The target is an EthD domain-containing protein from Sphingomonadaceae.

Target sequence: MILALNGPTQGDAAEAAFNRWYDETHLPELRAVEGIVSARRFRTLHGNTPYPYFAAYEVETDDLDAFMKTMMTSMGPFPPEFDKANSGNIVAMEITPD

Starting antibody Fv: VH: DVQLQESGPSLVKPSQTLSLTCSVTGDSITTDYWSWIRKFPGNRLEYMGYVDYSGSTYYNPSLKSRISITRDTSKNQYYLDLNSVTTEDTATYYCANDDLDYWGQGTLVTVSA VL: DIVLTQSPATLSVTPGNSVSLSCRASQSIILALHWYQQKSHESPRLLIKYADELESGIPSRFSGSGSGTDFTLSINSVETEDFGMYFCQQDFAYPLTFGGGTKLEIK

Co-folded model of the target and the binder:
Amino acid sequence: MILALNGPTQGDAAEAAFNRWYDETHLPELRAVEGIVSARRFRTLHGNTPYPYFAAYEVETDDLDAFMKTMMTSMGPFPPEFDKANSGNIVAMEITPD
Amino acid sequence: DVQLQESGPSLVKPSQTLSLTCSVTGDSITTDYWSWIRKFPGNRLEYMGYVDYSGSTYYNPSLKSRISITRDTSKNQYYLDLNSVTTEDTATYYCANDDLDYWGQGTLVTVSA
Amino acid sequence: DIVLTQSPATLSVTPGNSVSLSCRASQSIILALHWYQQKSHESPRLLIKYADELESGIPSRFSGSGSGTDFTLSINSVETEDFGMYFCQQDFAYPLTFGGGTKLEIK
Repeated sequence: MILALNGPTQGDAAEAAFNRWYDETHLPELRAVEGIVSARRFRTLHGNTPYPYFAAYEVETDDLDAFMKTMMTSMGPFPPEFDKANSGNIVAMEITPD
Repeated sequence: DVQLQESGPSLVKPSQTLSLTCSVTGDSITTDYWSWIRKFPGNRLEYMGYVDYSGSTYYNPSLKSRISITRDTSKNQYYLDLNSVTTEDTATYYCANDDLDYWGQGTLVTVSA
Repeated sequence: DIVLTQSPATLSVTPGNSVSLSCRASQSIILALHWYQQKSHESPRLLIKYADELESGIPSRFSGSGSGTDFTLSINSVETEDFGMYFCQQDFAYPLTFGGGTKLEIK
């Protein structure tokens, strides 16, 4: 599981461009990566973190390092509307039984 | 090709404001993020902050109360202001693009009475 | 802040021999580790991005490896033009940070 916590730079136009790029370019690029089982985006409604959005990626892989490399190199350049300094990433293994 | 050039005074007195200009050619500063980095005597590099395509900024928390990064899109320039300098701010100052693959030549700023 | 620790601080080598430079991160940065060369009176030059991707125009005697917290820059058959400072840099988290550098010098 990968959680990508992020958001746009300031302004309504920046937010619209960020969401368009994410939905029309970024998610399709990532869904094409072998090992990505699902990719979904969420808008934060409540929380104690600064991230207005996040994406959740389910991943199945036998080699995490190789998968991460492939994922990172499969993405095109990020648009200027992506708020770099206010972003976070979590890479986690599922530990729930069966 | 993107080219960056730092300019400003090479000597600043303690307690004054250090002010530098980065002139960018080959691309518009409204299409990318633009950074300031400094290298201290003894080869320690410190990332200072950036201005993004919209004019919003990020500052290293170590400099938060003293640093300001601004831009003038009509001149295709962005600026560093560092307030209340001490001799510990003596360094070579670099401007750079987002990916840190294009750097200016660097400018040595000495803080001395 | 993510601390990058480079070792050794100084590495003396005879041209033609091979060397390895170490960079260790205080927490996992996955593959977000980049290597720079800086010669006297020059700006830093990007050599390798994302641990092992050689930049265009960089000689093939340079290579990188590692992931997570432990990274290596290797130089096969060091040439005289390779002497100088080498820095690792991470962009996994802000602020971006640099290692303390390794000085590569002639033996």

All structures and binding effects described here are computed predictions, and none is an experimental measurement.

The first candidate changes HC Tyr33 to Val, HC Tyr53 to Phe and LC Leu31 to Phe (HC and LC are the heavy and light chains, each numbered sequentially), and it is a poorer predicted binder than the starting design. Originally, Tyr33 in CDR-H1 hydrogen bonds to the backbone of target Pro80 and Phe82 and rests against Pro80 and Lys84. Tyr53 in CDR-H2 hydrogen bonds to target Thr9 and contacts Pro80 and Glu81, while Leu31 in CDR-L1 meets Met68, Lys69 and Met72 on a target helix. The variant cannot be placed reliably, and the lost ring, lost hydroxyls and added bulk could each contribute.

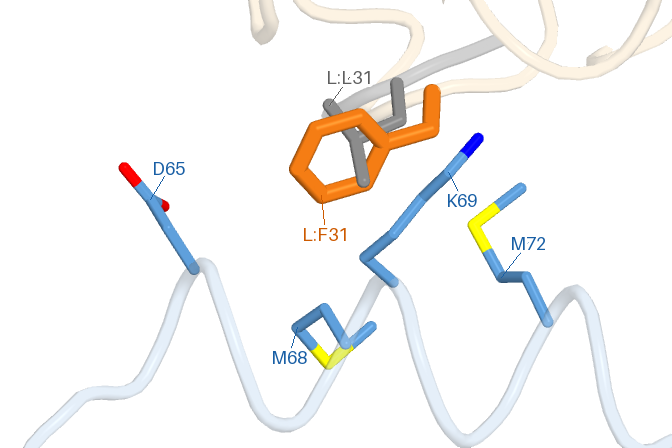
LC Leu31 to Phe near target Asp65, Met68, Lys69 and Met72, with the old side chain in gray, the new one in orange and target residues in blue. In every panel, a dashed line is a polar contact in that particular model; the text follows the consensus of the predictions, so the two can differ.

Changing LC Asp52 to Arg gives a far poorer predicted binder. This CDR-L2 aspartate forms a salt bridge with target Lys69, and with arginine there is no convincing binding mode. Reversing the charge presumably removes an attraction and adds a repulsion.

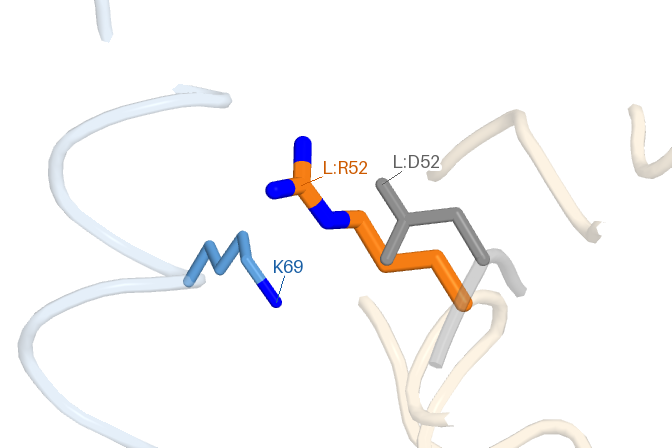
LC Asp52 to Arg beside target Lys69.

With LC Tyr94 to Ser, the candidate is a much poorer predicted binder. The tyrosine in CDR-L3 lies against Lys84 and Ala85 in a target loop, and the serine variant has no well-defined position on the target. Serine retains a hydroxyl but little surface, which suggests that the ring is what matters.

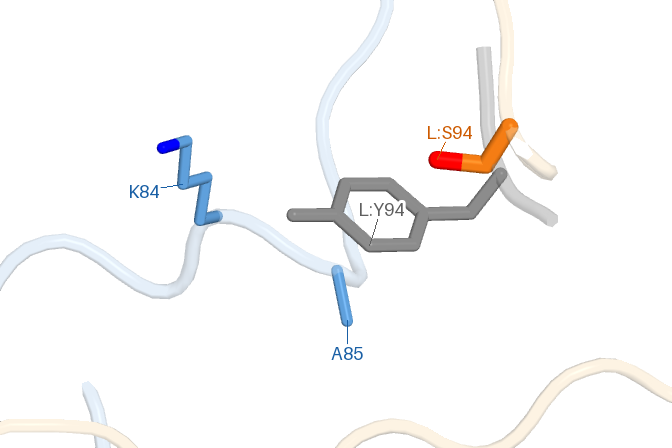
LC Tyr94 to Ser beside target Lys84 and Ala85.

The next candidate pairs HC Tyr33 to Gly with HC Asp98 to Gly and is a far poorer predicted binder. Both original side chains contact target Lys84, with Asp98 in CDR-H3 supplying a salt bridge. The glycines remove these interactions, along with the hold of Tyr33 on the neighboring backbone, and may loosen both CDRs. No dependable complex emerges, and the two effects cannot be separated.

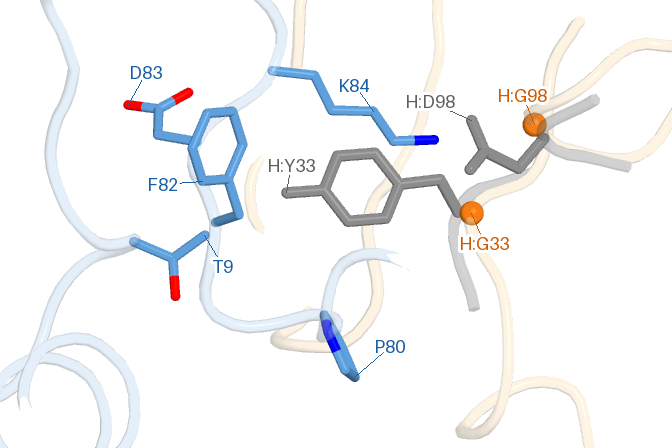
HC Tyr33 to Gly and HC Asp98 to Gly, overlaid on the earlier design's pose near target Thr9, Pro80, Phe82, Asp83 and Lys84.

Together, LC Leu31 to Lys, LC Tyr50 to Phe and LC Tyr94 to Val make a much poorer predicted binder. Lysine would bring a positive charge near target Lys69, phenylalanine removes the hydroxyl from a CDR-L2 ring that touches target Met72, and valine offers less cover for Lys84 and Ala85. The docking becomes uncertain. Given the serine result, losing Tyr94 is a reasonable suspect, though it is not isolated here.

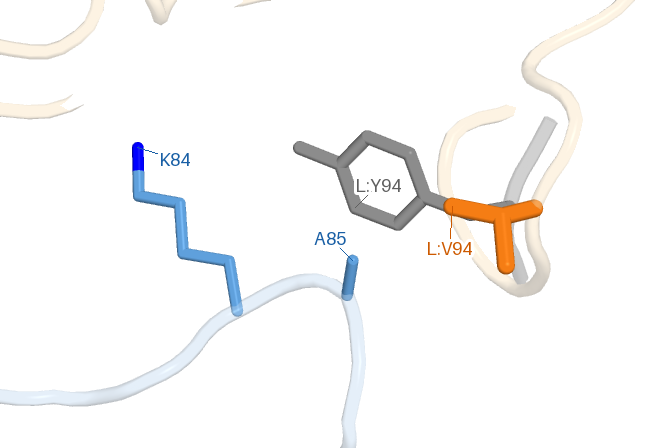
LC Tyr94 to Val, superimposed on the earlier design's pose beside target Lys84 and Ala85.

Combining HC Asp52 to Thr, LC Leu31 to Arg and LC Glu53 to Asp yields a better predicted binder, which becomes the current lead with all three substitutions. In CDR-H2, the aspartate only grazes target Thr9, and the threonine brushes Pro80 instead. LC Arg31 preserves the contacts with target Met68, Lys69 and Met72, probably through its long aliphatic stem, although its charge sits close to that of Lys69. The shorter LC Asp53 gives up the glutamate's salt bridge to Lys69 and only skims that residue and Thr73.

These local changes do not readily explain the gain. Elsewhere, however, HC Tyr33 acquires a backbone hydrogen bond and packing with target Pro79, and HC Ser56 meets Thr9. The heavy chain may be seating more favorably, but no single substitution can take the credit.

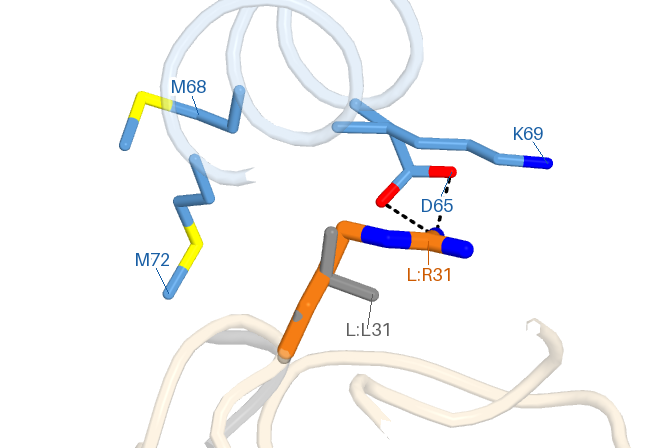
LC Leu31 to Arg among target Asp65, Met68, Lys69 and Met72.

A candidate carrying HC Asp98 to Glu and LC Arg31 to Asn is a far poorer predicted binder than the current lead. Glutamate keeps the charge that pairs with target Lys84, but its extra methylene could misplace the carboxylate. Asparagine is shorter and offers less nonpolar surface than arginine to the helix methionines. Either could explain why the antibody finds no clear placement.

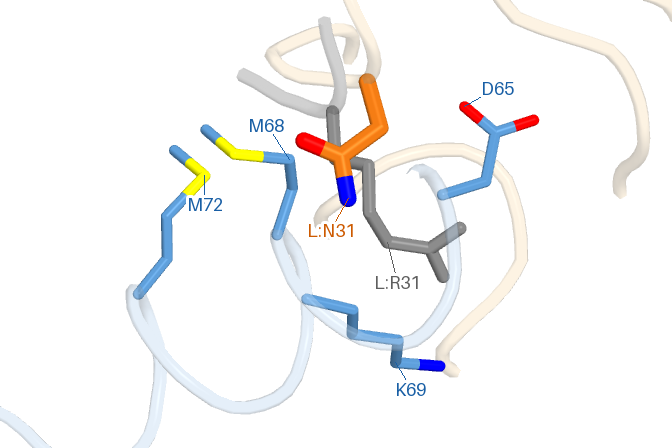
LC Arg31 to Asn near target Asp65, Met68, Lys69 and Met72.

HC Tyr50 to Ile, HC Tyr58 to Lys and LC Tyr94 to Arg together produce a much poorer predicted binder. In the current lead, these tyrosines gather around one stretch of target loop. HC Tyr50 in CDR-H2 lightly touches Asp83, Lys84 and Ala85, its neighbor Tyr58 leans on Ala85, and LC Tyr94 covers Lys84 and Ala85. The variant's pose is unresolved, plausibly because it removes this aromatic wall while adding positive charge near Lys84.

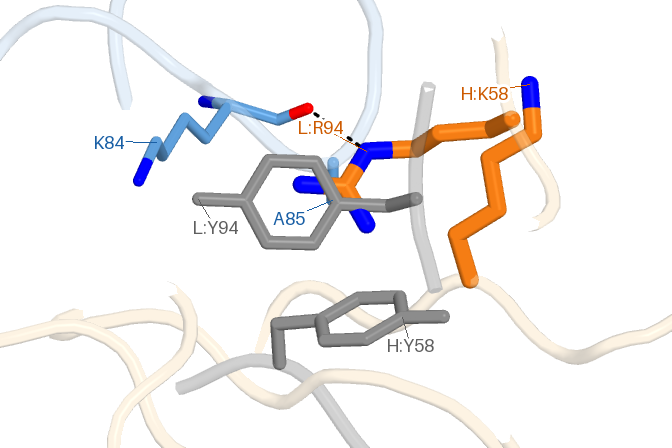
LC Tyr94 to Arg and HC Tyr58 to Lys beside target Lys84 and Ala85.

On its own, HC Asp98 to Trp makes a far poorer predicted binder. A bulky, neutral indole replaces the salt-bridge partner of target Lys84, and no trustworthy complex is modelled. Together with the earlier candidates altered here, this points to a need for a short acidic side chain, although crowding by tryptophan may also contribute.

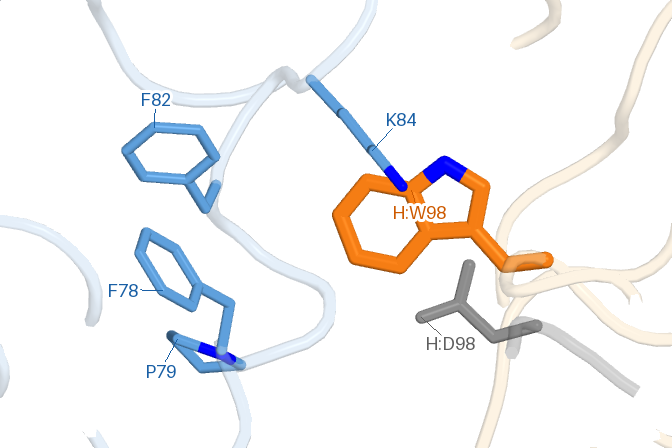
HC Asp98 to Trp near target Phe78, Pro79, Phe82 and Lys84.

LC Asp52 to Gly results in a much poorer predicted binder. The aspartate both touches and ion-pairs with target Lys69, and without it the binding mode is ill-defined. Glycine adds neither bulk nor positive charge, so losing the carboxylate appears costly in itself, perhaps compounded by a more flexible loop.

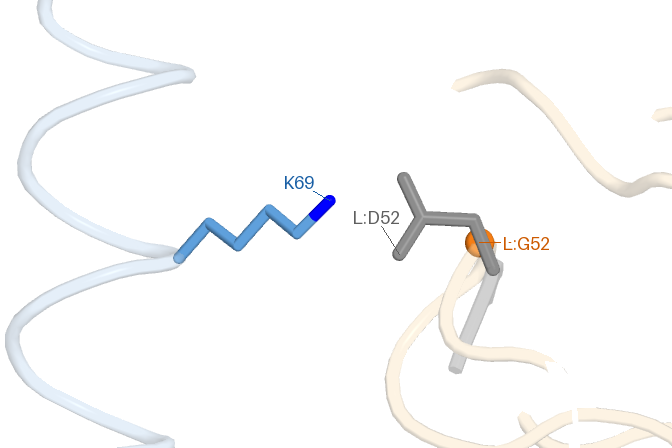
LC Asp52 to Gly beside target Lys69.

The candidate with LC Asp52 to Tyr is a far poorer predicted binder as well. A ring could in principle lie along target Lys69, but it cannot replace the salt bridge, and no reliable arrangement appears. Basic, tiny and aromatic replacements all fare badly, making the missing negative charge the simplest shared explanation.

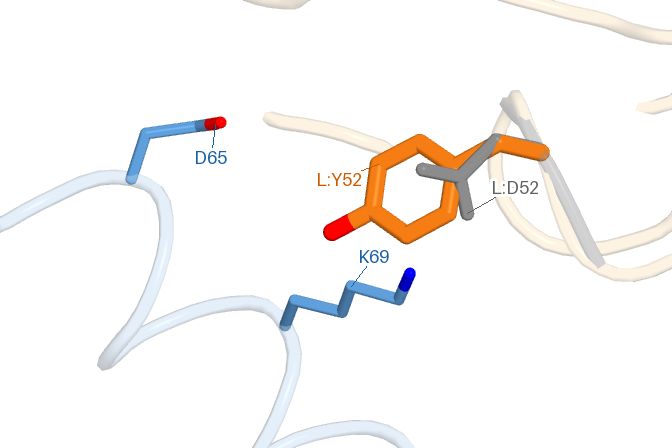
LC Asp52 to Tyr, overlaid on the earlier design's pose near target Asp65 and Lys69.

Substituting HC Tyr58 to Pro gives a much poorer predicted binder, with no settled orientation on the target. The ring that contacts target Ala85 is lost. Proline also lacks a backbone NH and may distort the strand leaving CDR-H2, so the result could reflect the antibody's own structure as much as the lost contact.

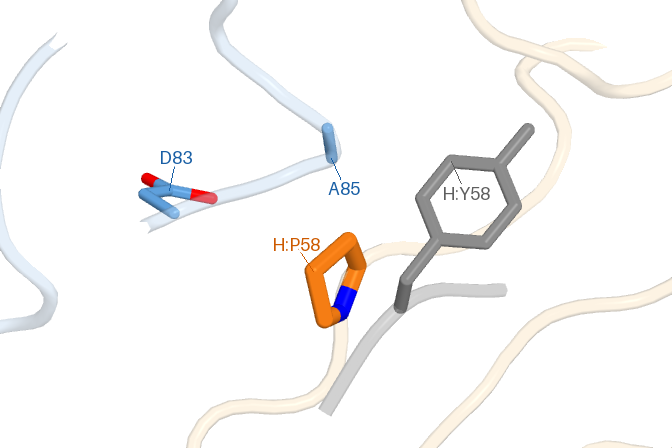
HC Tyr58 to Pro near target Asp83 and Ala85.

With HC Asp98 to Pro and LC Ile30 to Gln, the design is a far poorer predicted binder. Proline removes the salt bridge to target Lys84 and constrains CDR-H3, while glutamine puts a polar amide where the CDR-L1 isoleucine meets target Met68. The complex is too uncertain to inspect. Since Asp98 is already known to be sensitive, this says little about position 30 alone.

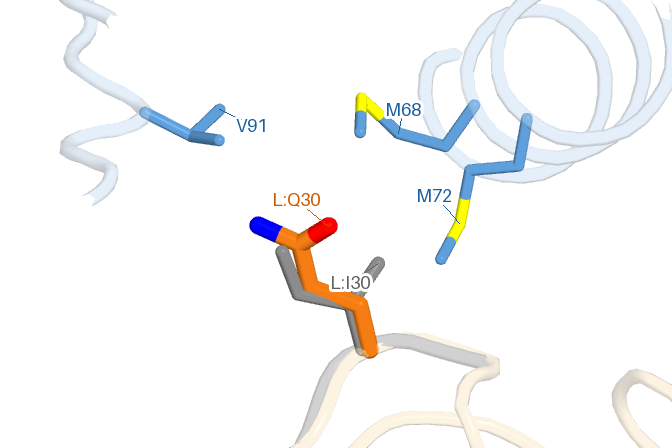
LC Ile30 to Gln, superimposed on the earlier design's pose near target Met68, Met72 and Val91.

Changing HC Ser54 to Ile produces a better predicted binder and is carried into the current lead. The serine in CDR-H2 has no consistent contact with the target, whereas isoleucine reaches Pro80 and Glu81. Its branched hydrocarbon suits the proline ring and the aliphatic part of the glutamate, so the gain probably comes from new packing at a previously unused position.

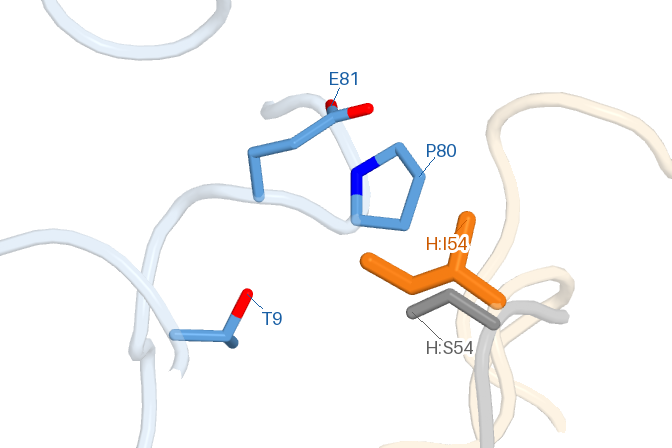
HC Ser54 to Ile near target Thr9, Pro80 and Glu81.

LC Tyr94 to Arg, now tested alone, is a much poorer predicted binder than the current lead. The tyrosine's contacts with target Lys84 and Ala85 give way to an uncertain pose. Repulsion from Lys84 may play a part, but neutral serine also fares badly here, so loss of the broad aromatic face is the more general explanation.

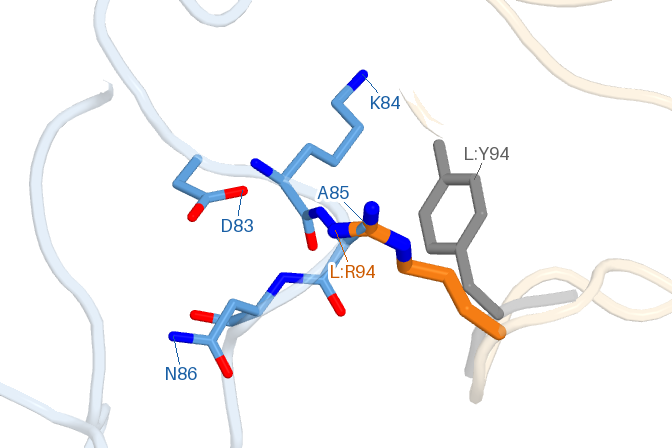
LC Tyr94 to Arg, overlaid on the earlier design's pose near target Asp83, Lys84, Ala85 and Asn86.

The pairing of HC Asp32 to Met and HC Tyr33 to Phe is a better predicted binder, and both substitutions join the current lead. Asp32 in CDR-H1 has no regular target partner, while methionine settles against Pro80. Phe33 loses the tyrosine's hydrogen bonds to the backbone of target Pro79 and Phe82 but still contacts Pro79, Pro80 and Lys84. LC Arg31 also firms up against target Met68. The hydroxyl is thus dispensable in this setting, and nonpolar cover of the prolines is a likely source of the gain, though the individual contributions are unknown.

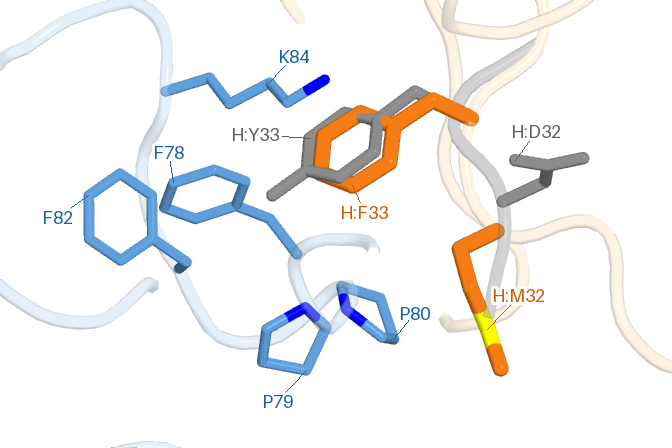
HC Tyr33 to Phe and HC Asp32 to Met near target Phe78, Pro79, Pro80, Phe82 and Lys84.

LC Tyr50 to Val gives a better predicted binder and is kept. Valine touches the same target residues as tyrosine, Met72 and Thr73, and LC Arg31 gains contact with Met72. The smaller side chain may let the light chain fit more snugly against the helix, although the similar contacts leave that explanation tentative.

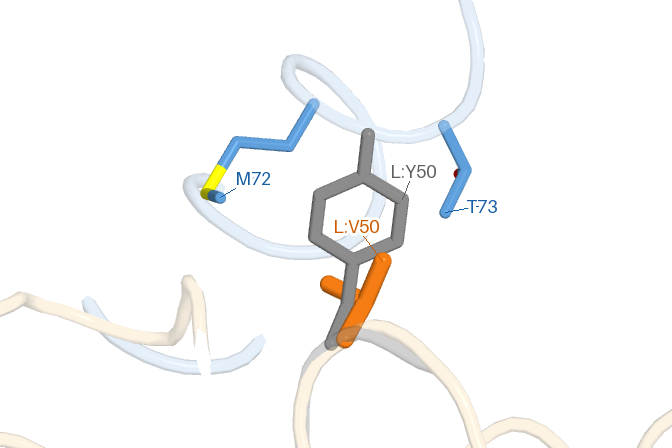
LC Tyr50 to Val beside target Met72 and Thr73.

This candidate is the best of the run and a far better predicted binder than the starting design, with a confidently modelled interface. It carries HC Met32, Phe33, Thr52 and Ile54, together with LC Arg31, Val50 and Asp53.

Final design: VH: DVQLQESGPSLVKPSQTLSLTCSVTGDSITTMFWSWIRKFPGNRLEYMGYVTYIGSTYYNPSLKSRISITRDTSKNQYYLDLNSVTTEDTATYYCANDDLDYWGQGTLVTVSA VL: DIVLTQSPATLSVTPGNSVSLSCRASQSIIRALHWYQQKSHESPRLLIKVADDLESGIPSRFSGSGSGTDFTLSINSVETEDFGMYFCQQDFAYPLTFGGGTKLEIK

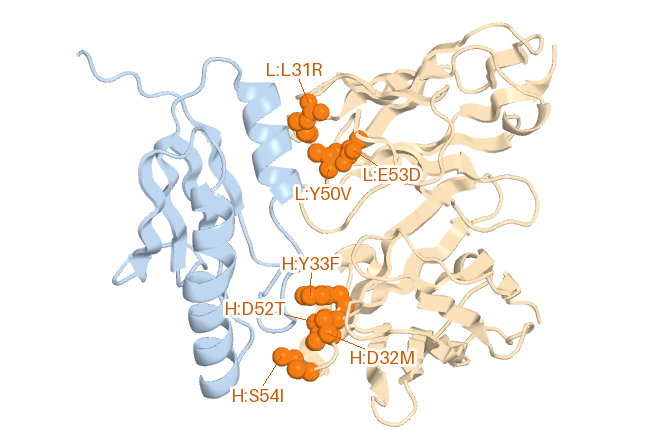
The whole final complex, with the target in pale blue, the antibody in pale orange and side chains that differ from the start as orange spheres.

For this target, the predictions favor a short acidic partner for each of two lysines: HC Asp98 for Lys84 and LC Asp52 for Lys69. Around target Pro79 and Pro80 they favor nonpolar cover from HC Met32, Phe33 and Ile54, with HC Thr52 alongside and Ser56 touching Thr9. The Lys84 and Ala85 stretch suits aromatic side chains, most clearly LC Tyr94, supported by HC Tyr58 and by HC Tyr50, which hydrogen bonds to the Ala85 backbone.

Along the target helix, the favored arrangement places LC Ile30 against Met68 and a compact LC Val50 against Met72 and Thr73. LC Arg31 spans both methionines and, in the final model, forms a salt bridge with target Asp65, which may offset its proximity to Lys69.

The predictions argue against replacing HC Asp98, LC Asp52 or LC Tyr94, and against proline at HC 58. Less certainly, since the evidence comes from combined substitutions, they discourage removing the ring at HC 33. They favor preserving these anchors while fitting nonpolar side chains to the nearby prolines and methionines.